Interviewer: The target is a DZANK-type domain-containing protein from the Parcubacteria group, with this sequence: MDRNIKNIISSKICSHCGGETDGWRCAVCGQEAAQYDPLHKCGGGKFQPKCKACGQAEDNCTCAKTNL

The starting minibinder is: SPMRRAAIAAVLGIAERMVGGYEPPEDEIVRALERLAEYASNRDIRRVRDRLRRVLREHPLSSYNRRHLRLMVLALLSVLAANQ

In silico complex, binder last:
Amino acid sequence: MDRNIKNIISSKICSHCGGETDGWRCAVCGQEAAQYDPLHKCGGGKFQPKCKACGQAEDNCTCAKTNL
Amino acid sequence: SPMRRAAIAAVLGIAERMVGGYEPPEDEIVRALERLAEYASNRDIRRVRDRLRRVLREHPLSSYNRRHLRLMVLALLSVLAANQ
């Protein structure tokens, strides 16, 4: 049971569609990175998980939305 | 019980600090949710889930915080499913 909490919180699933993510992408400037960089600053954007299916940062994901 | 109240307060306190812009490490979030699952009733867990959903709807959040708050809701749904 407790393993599910850790797995869910640490999961790299897209918050929009629930699909797999691969790497990171800034939702504002579009820069990509393999590793999350909390110091990235491009005028207000931060790296988000990149949706594998559409290639966009999760806030910009074009896949079918999942409800939470 | 004091453990139950502390567990509820810890999860809600994380959400409150997220509204203020703090980005908690994942381990802090995991520990707070594990304590809630351990000590709180299903009724308490549903109430916390609903409060987190309201925060998501009503407050601007950083991308990190929005993601993790959504995952916290999903984690609570998973706990409730496993309990029944």

Designer: All structures and binding effects here are computed predictions that only experiments could confirm.

Interviewer: How does the first round go, with Glu26Trp and Arg67Val in the binder?

Designer: It ranks lower, so the starting design remains the current lead. Binder Glu26 forms a salt bridge with target Lys12, while Arg67 pairs with target Glu58 and hydrogen-bonds to the backbone of target Ser11 and Ile13. Neither replacement is charged, which may explain the drop, but the variant cannot be placed reliably.

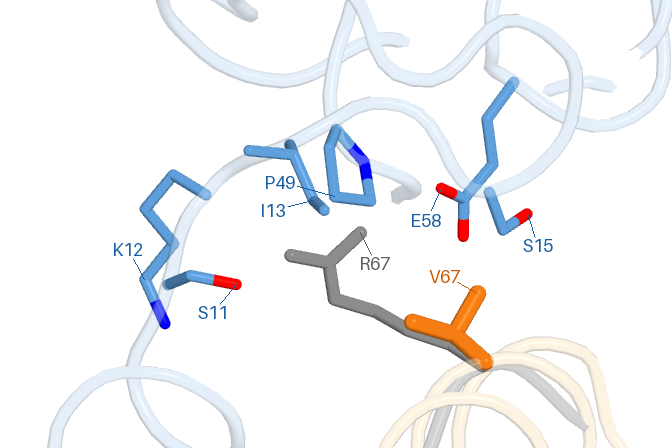
Arg67Val is overlaid on the earlier pose, with the old side chain gray, the new one orange, and target residues including Ser11, Ile13 and Glu58 blue. Dashes in these pictures mark polar contacts in a single prediction; the discussion ignores those that don't recur across predictions.

Interviewer: What about Met3Pro with Arg70Ser?

Designer: The ranking is about level, and neither edit is kept. Binder Met3 has no stable contact, while Arg70 hydrogen-bonds to target Ser15 and rests against target Leu68. The new arrangement is uncertain, but the result suggests that arginine is dispensable at this stage.

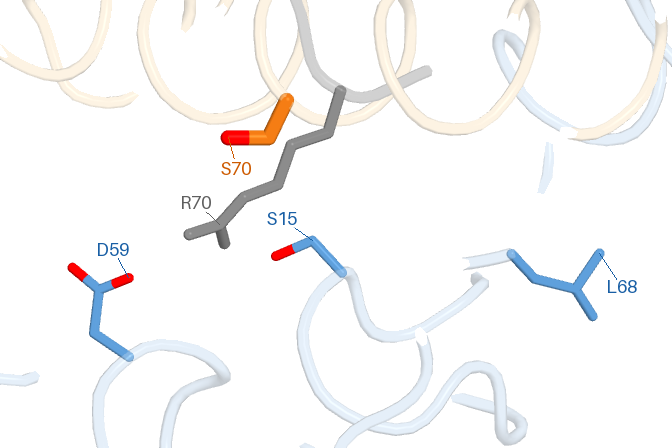
Arg70Ser is shown with target Ser15, Asp59 and Leu68.

Interviewer: And Leu33Tyr with Arg67Tyr?

Designer: That pair ranks lower. Leu33, on the binder's second helix, sits against Ile5 and Ile9 of a target helix. Tyrosine may be too bulky or polar there, and at binder position 67 it cannot supply a salt bridge. With no dependable pose, either edit could be responsible.

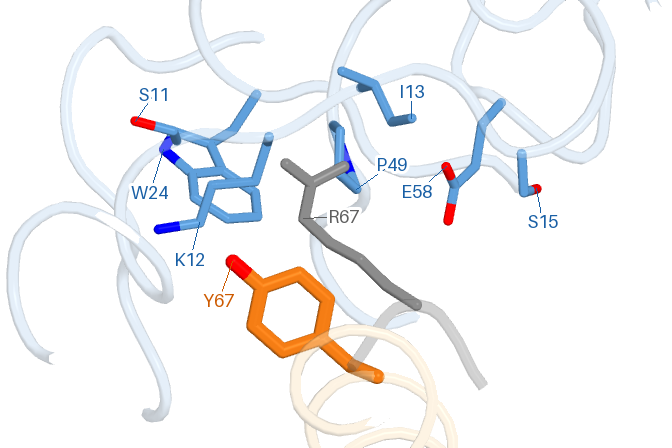
Arg67Tyr appears among target residues including Ser11, Ile13 and Glu58.

Interviewer: What happens with Glu26Ile and Arg67Lys?

Designer: They rank about the same as the current lead, which stays. Binder Ile26 still meets target Ile9 but gives up the salt bridge to target Lys12. Binder Lys67 keeps the pairing with target Glu58 and hydrogen-bonds to target Ser11, though arginine's backbone bonds disappear. Retaining the positive charge may be what makes this tolerable.

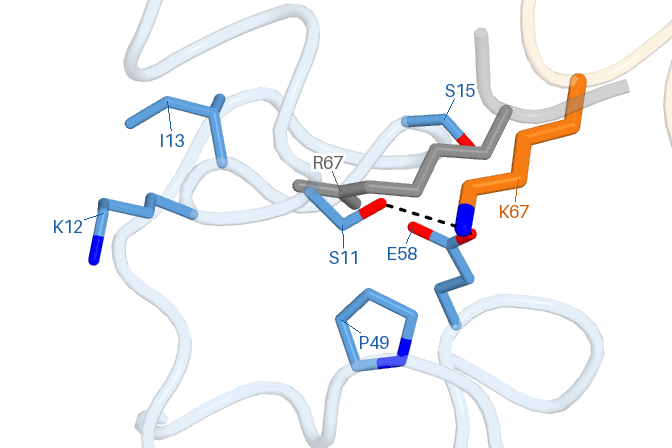
Arg67Lys is drawn beside target Ser11, Lys12, Ile13 and Glu58.

Interviewer: How do Leu71Ile and Ala75Ile fare?

Designer: They rank lower. On the binder's fourth helix, Leu71 nestles against target Ile8, Ile9 and Ile13, and Ala75 meets target Ile8. Isoleucine branches close to the backbone and might crowd this patch, though the variant's placement is too uncertain to show that.

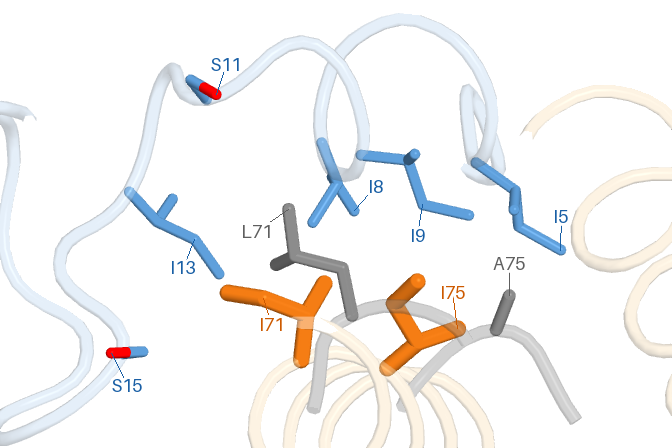
Leu71Ile and Ala75Ile are shown with target Ile5, Ile8, Ile9 and Ile13.

Interviewer: What do Glu23Leu and Leu33Met do?

Designer: They leave the ranking essentially unchanged and are not adopted. Binder Glu23, in a loop, only grazes target Lys46, and leucine finds no lasting partner. Binder Met33 retains target Ile5 but loses Ile9. The salt bridge to target Lys12 and the hydrogen bond to target Ser15 also go, apparently at little net cost.

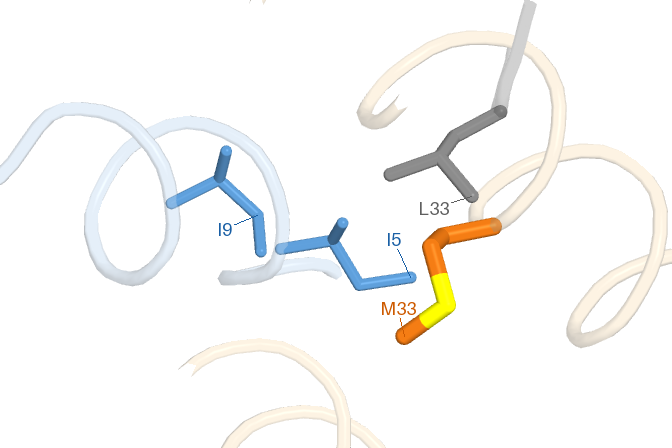
Leu33Met appears beside target Ile5 and Ile9.

Interviewer: Next come Glu23Gln and Leu77Glu. What is the result?

Designer: This design ranks far higher and becomes the current lead. Binder Leu77 has no consistent contact, whereas Glu77 forms a salt bridge with Lys65 in a target loop. Binder Leu71 and Leu74 also gain contact with target Ser15, although binder Arg53 now sits near the like-charged lysine. Since binder Gln23 has no regular partner, the new charge pair is the likelier cause, but the edits are not separated.

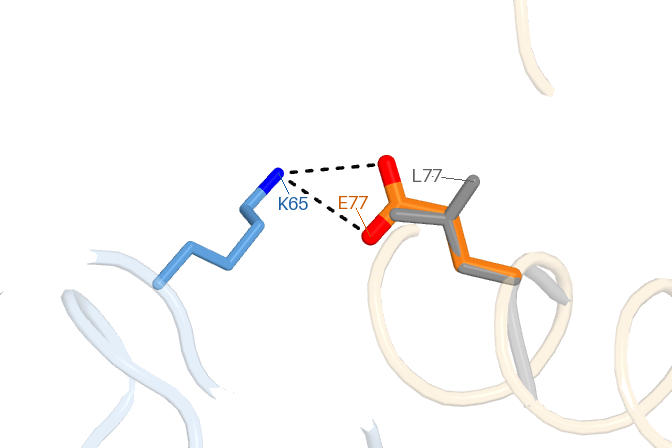
Leu77Glu is shown with target Lys65, with the old binder overlaid on the new pose.

Interviewer: From there, what about Val30Trp and Leu74Tyr?

Designer: The design ranks far lower. Binder Val30 fits against target Ile5, Lys6 and Ile9, and binder Leu74 against target Ser15, Lys65 and Leu68. Large aromatic rings may overfill these spaces, but no trustworthy complex emerges to confirm it.

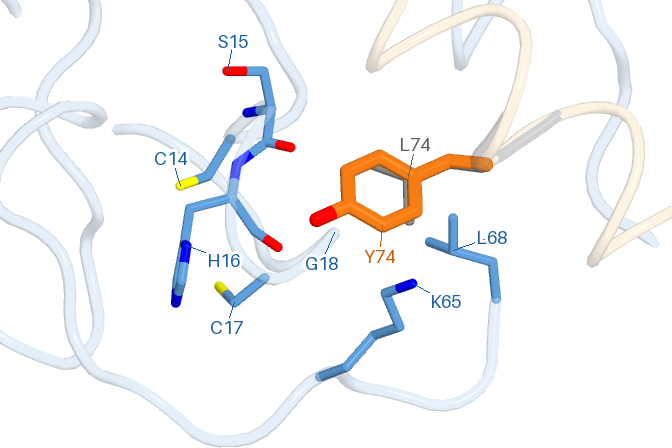
Leu74Tyr is overlaid on the earlier pose near target Ser15, Lys65 and Leu68.

Interviewer: And Ile29Val with Ser63Tyr?

Designer: That ranks higher, and both edits join the current lead. Binder Val29 touches target Ile9 just as isoleucine does. Binder Ser63 has no steady partner by now, but Tyr63 reaches target Gln48, Glu58 and Asp59 and hydrogen-bonds to that glutamate. A broad ring tipped with a hydroxyl plausibly suits this polar surface.

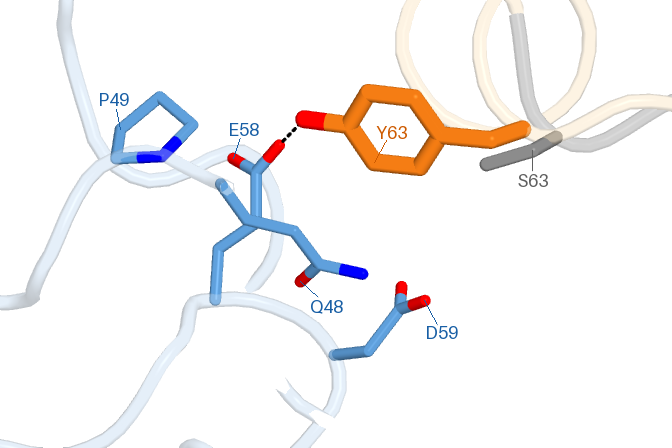
Ser63Tyr is drawn with target Gln48, Pro49, Glu58 and Asp59.

Interviewer: What follows from Pro2Ala and Tyr63Ser?

Designer: A far lower ranking, so tyrosine stays. Serine loses the ring's contacts, binder Arg66 loses its salt bridge to target Asp59, and binder Arg67 loses its bonds to the target backbone. Neither residue at binder position 2 engages the target. Together with the previous round, this points to Tyr63, which may also steady the nearby arginines.

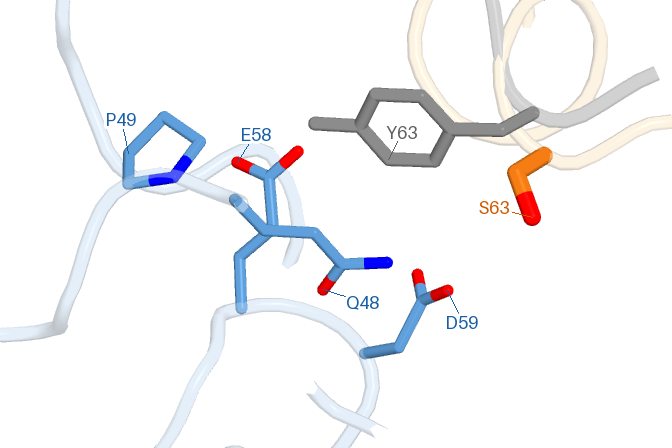
Tyr63Ser is drawn with target Gln48, Pro49, Glu58 and Asp59.

Interviewer: How about Arg49Ala with Ala82His?

Designer: The pair ranks higher and is carried into the current lead. Binder position 49 has no persistent contact before or after. Binder Ala82 brushes target Met1, while His82 brushes target Asn4 and Leu68, and binder Glu77 now also lies against target Lys65. These small changes do not clearly explain the gain.

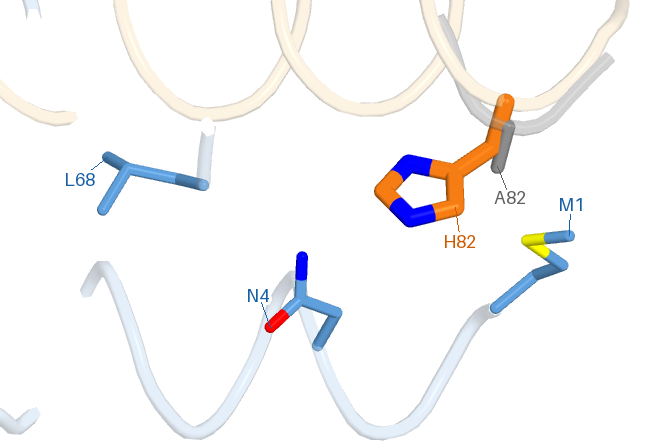
Ala82His appears with target Met1, Asn4 and Leu68.

Interviewer: Where do Glu26Met and Arg66Tyr land?

Designer: Far lower. Binder Tyr66 only skims target Asp59, where arginine makes a salt bridge, and binder Met26 has less contact with target Ile9 than glutamate does. Binder Tyr63 and Leu71 also lose packing against target Glu58 and Ile9, respectively. Removing a positive charge beside an acidic patch is a plausible cause, though methionine may contribute.

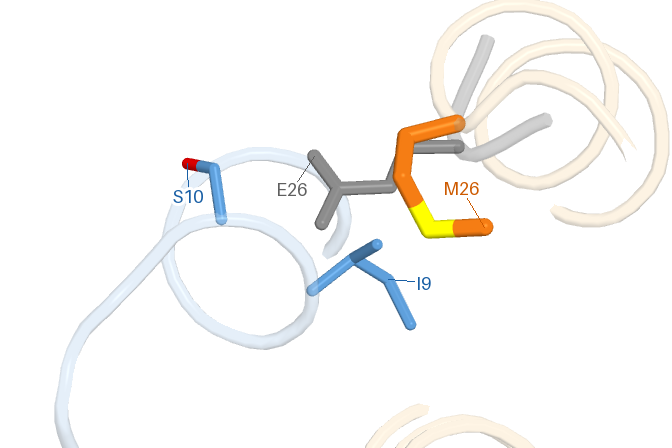
Glu26Met is shown beside target Ile9 and Ser10.

Interviewer: What about Glu26Gln with Arg67Lys?

Designer: It ranks far lower. Binder Gln26 hardly reaches target Ile9. Binder Lys67 keeps the salt bridge to target Glu58 and meets target Ser15, but loses the backbone bonds to target Ser11 and Ile13, while binder Tyr63 and Glu77 lose some packing. Lysine is tolerated in the earlier round without those bonds, so the difference may lie in glutamine or in the changed interface around it.

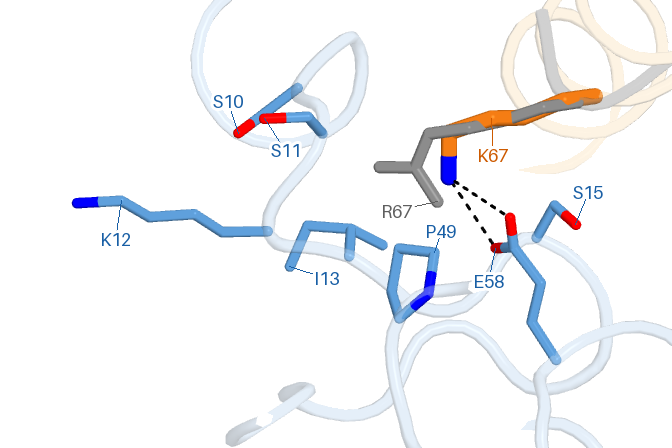
Arg67Lys appears with target Ser11, Ile13, Ser15 and Glu58.

Interviewer: And Leu33Val with Arg66Phe?

Designer: These also rank far lower. Valine may be too short to span target Ile5 and Ile9 as leucine does, and phenylalanine cannot replace arginine's charge beside target Asp59. Both explanations are inferences, as the variant's position on the target is unresolved.

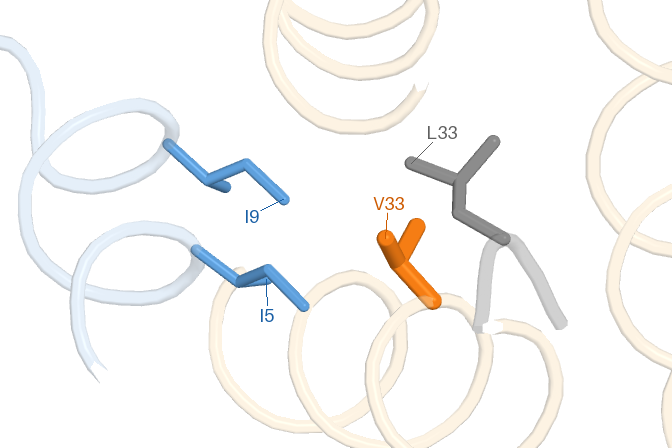
Leu33Val is drawn beside target Ile5 and Ile9.

Interviewer: How does the round with Leu33Ile and Leu74Val turn out?

Designer: It ranks far below the current lead, with no reliable binding geometry. The original leucines meet target Ile5 and Ile9 from position 33, and target Ser15, Lys65 and Leu68 from position 74. Both replacements remain hydrophobic, so shape, reach or their weaker preference for helices may matter.

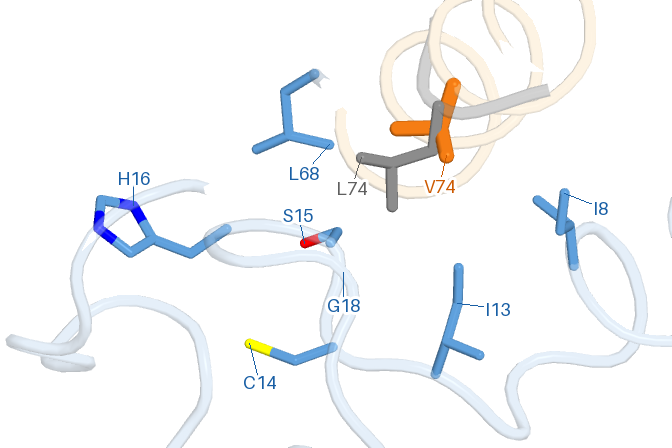
Leu74Val is shown among target residues including Ile8, Ser15 and Leu68.

Interviewer: What comes of Val30Arg and Leu71Val?

Designer: The ranking is again far lower. Binder Val30 adjoins target Lys6 and Ile9, so arginine could bring like charges together. Binder Leu71 reaches target Ile9, Ile13 and Ser15, where valine could leave a gap. The predicted complex is too doubtful to distinguish these possibilities.

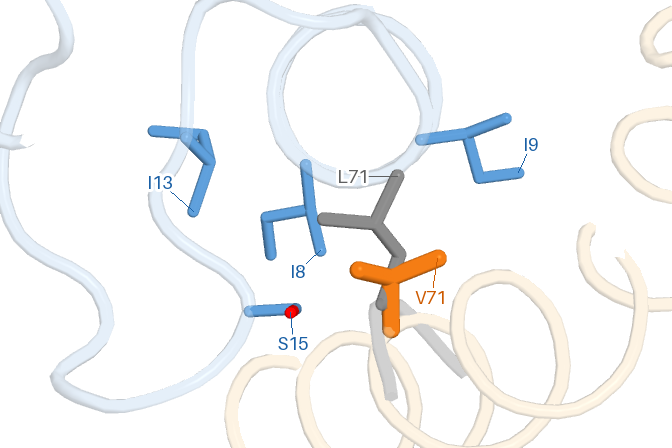
Leu71Val appears with target Ile8, Ile9, Ile13 and Ser15.

Interviewer: And Val29Tyr with His82Tyr?

Designer: That design ranks far lower, leaving the current lead in place. Despite its size, binder Tyr29 makes only glancing contact with target Ile9, and binder Tyr82 loses histidine's faint contacts. Binder Arg67 shifts a backbone bond from target Ser11 to Ser10, and binder Glu77 loses packing against target Lys65. The added bulk may nudge the binder out of position.

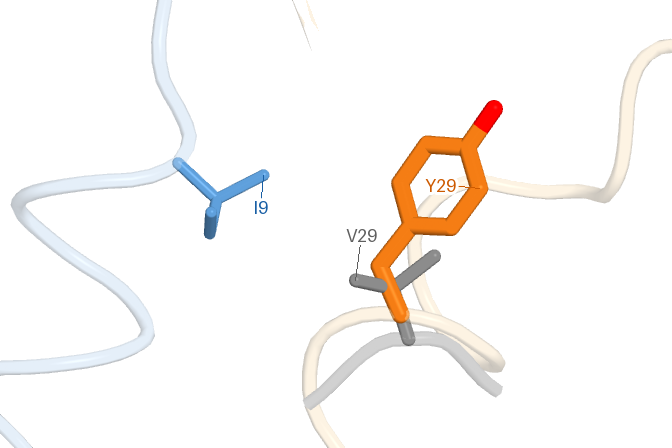
Val29Tyr is shown beside target Ile9.

Interviewer: Which design is best overall?

Designer: The one carrying Glu23Gln, Ile29Val, Arg49Ala, Ser63Tyr, Leu77Glu and Ala82His. It ranks far higher than the start and has a confidently predicted interface. Its sequence is: SPMRRAAIAAVLGIAERMVGGYQPPEDEVVRALERLAEYASNRDIRRVADRLRRVLREHPLSYYNRRHLRLMVLALESVLAHNQ

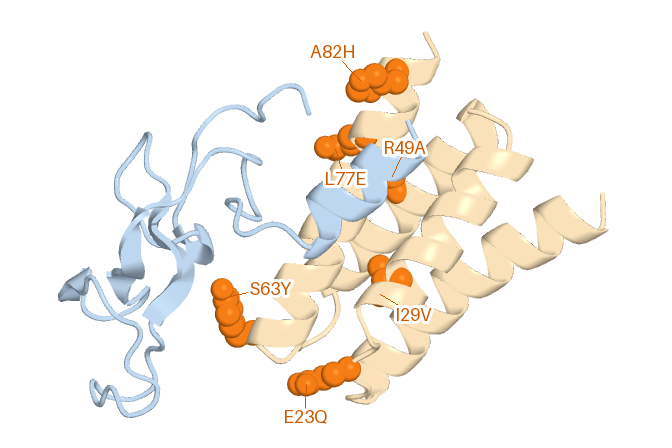
The whole final complex shows the target in pale blue and the binder in pale orange, with side chains that differ from the start as orange spheres.

Interviewer: What does this target want from a binder?

Designer: The predictions favor a closely fitted aliphatic core. Binder Val29, Val30, Leu33, Leu71, Ala75 and Val79 cover the patch formed by target Ile5, Ile8, Ile9 and Ile13, with binder Leu74 alongside at target Ser15 and Leu68.

Around that core, they favor complementary polar groups: glutamate at binder position 77 for target Lys65, tyrosine at 63 for target Gln48 and Glu58, and arginines at 66 and 67 for target Asp59 and Glu58, the latter arginine also bonding to the target's loop backbone.

They disfavor designs that put large rings or arginine in the core, trade its leucines for valine or isoleucine, or remove the positive charges facing the acidic patch. Because the edits come in pairs, each single-position preference remains an inference.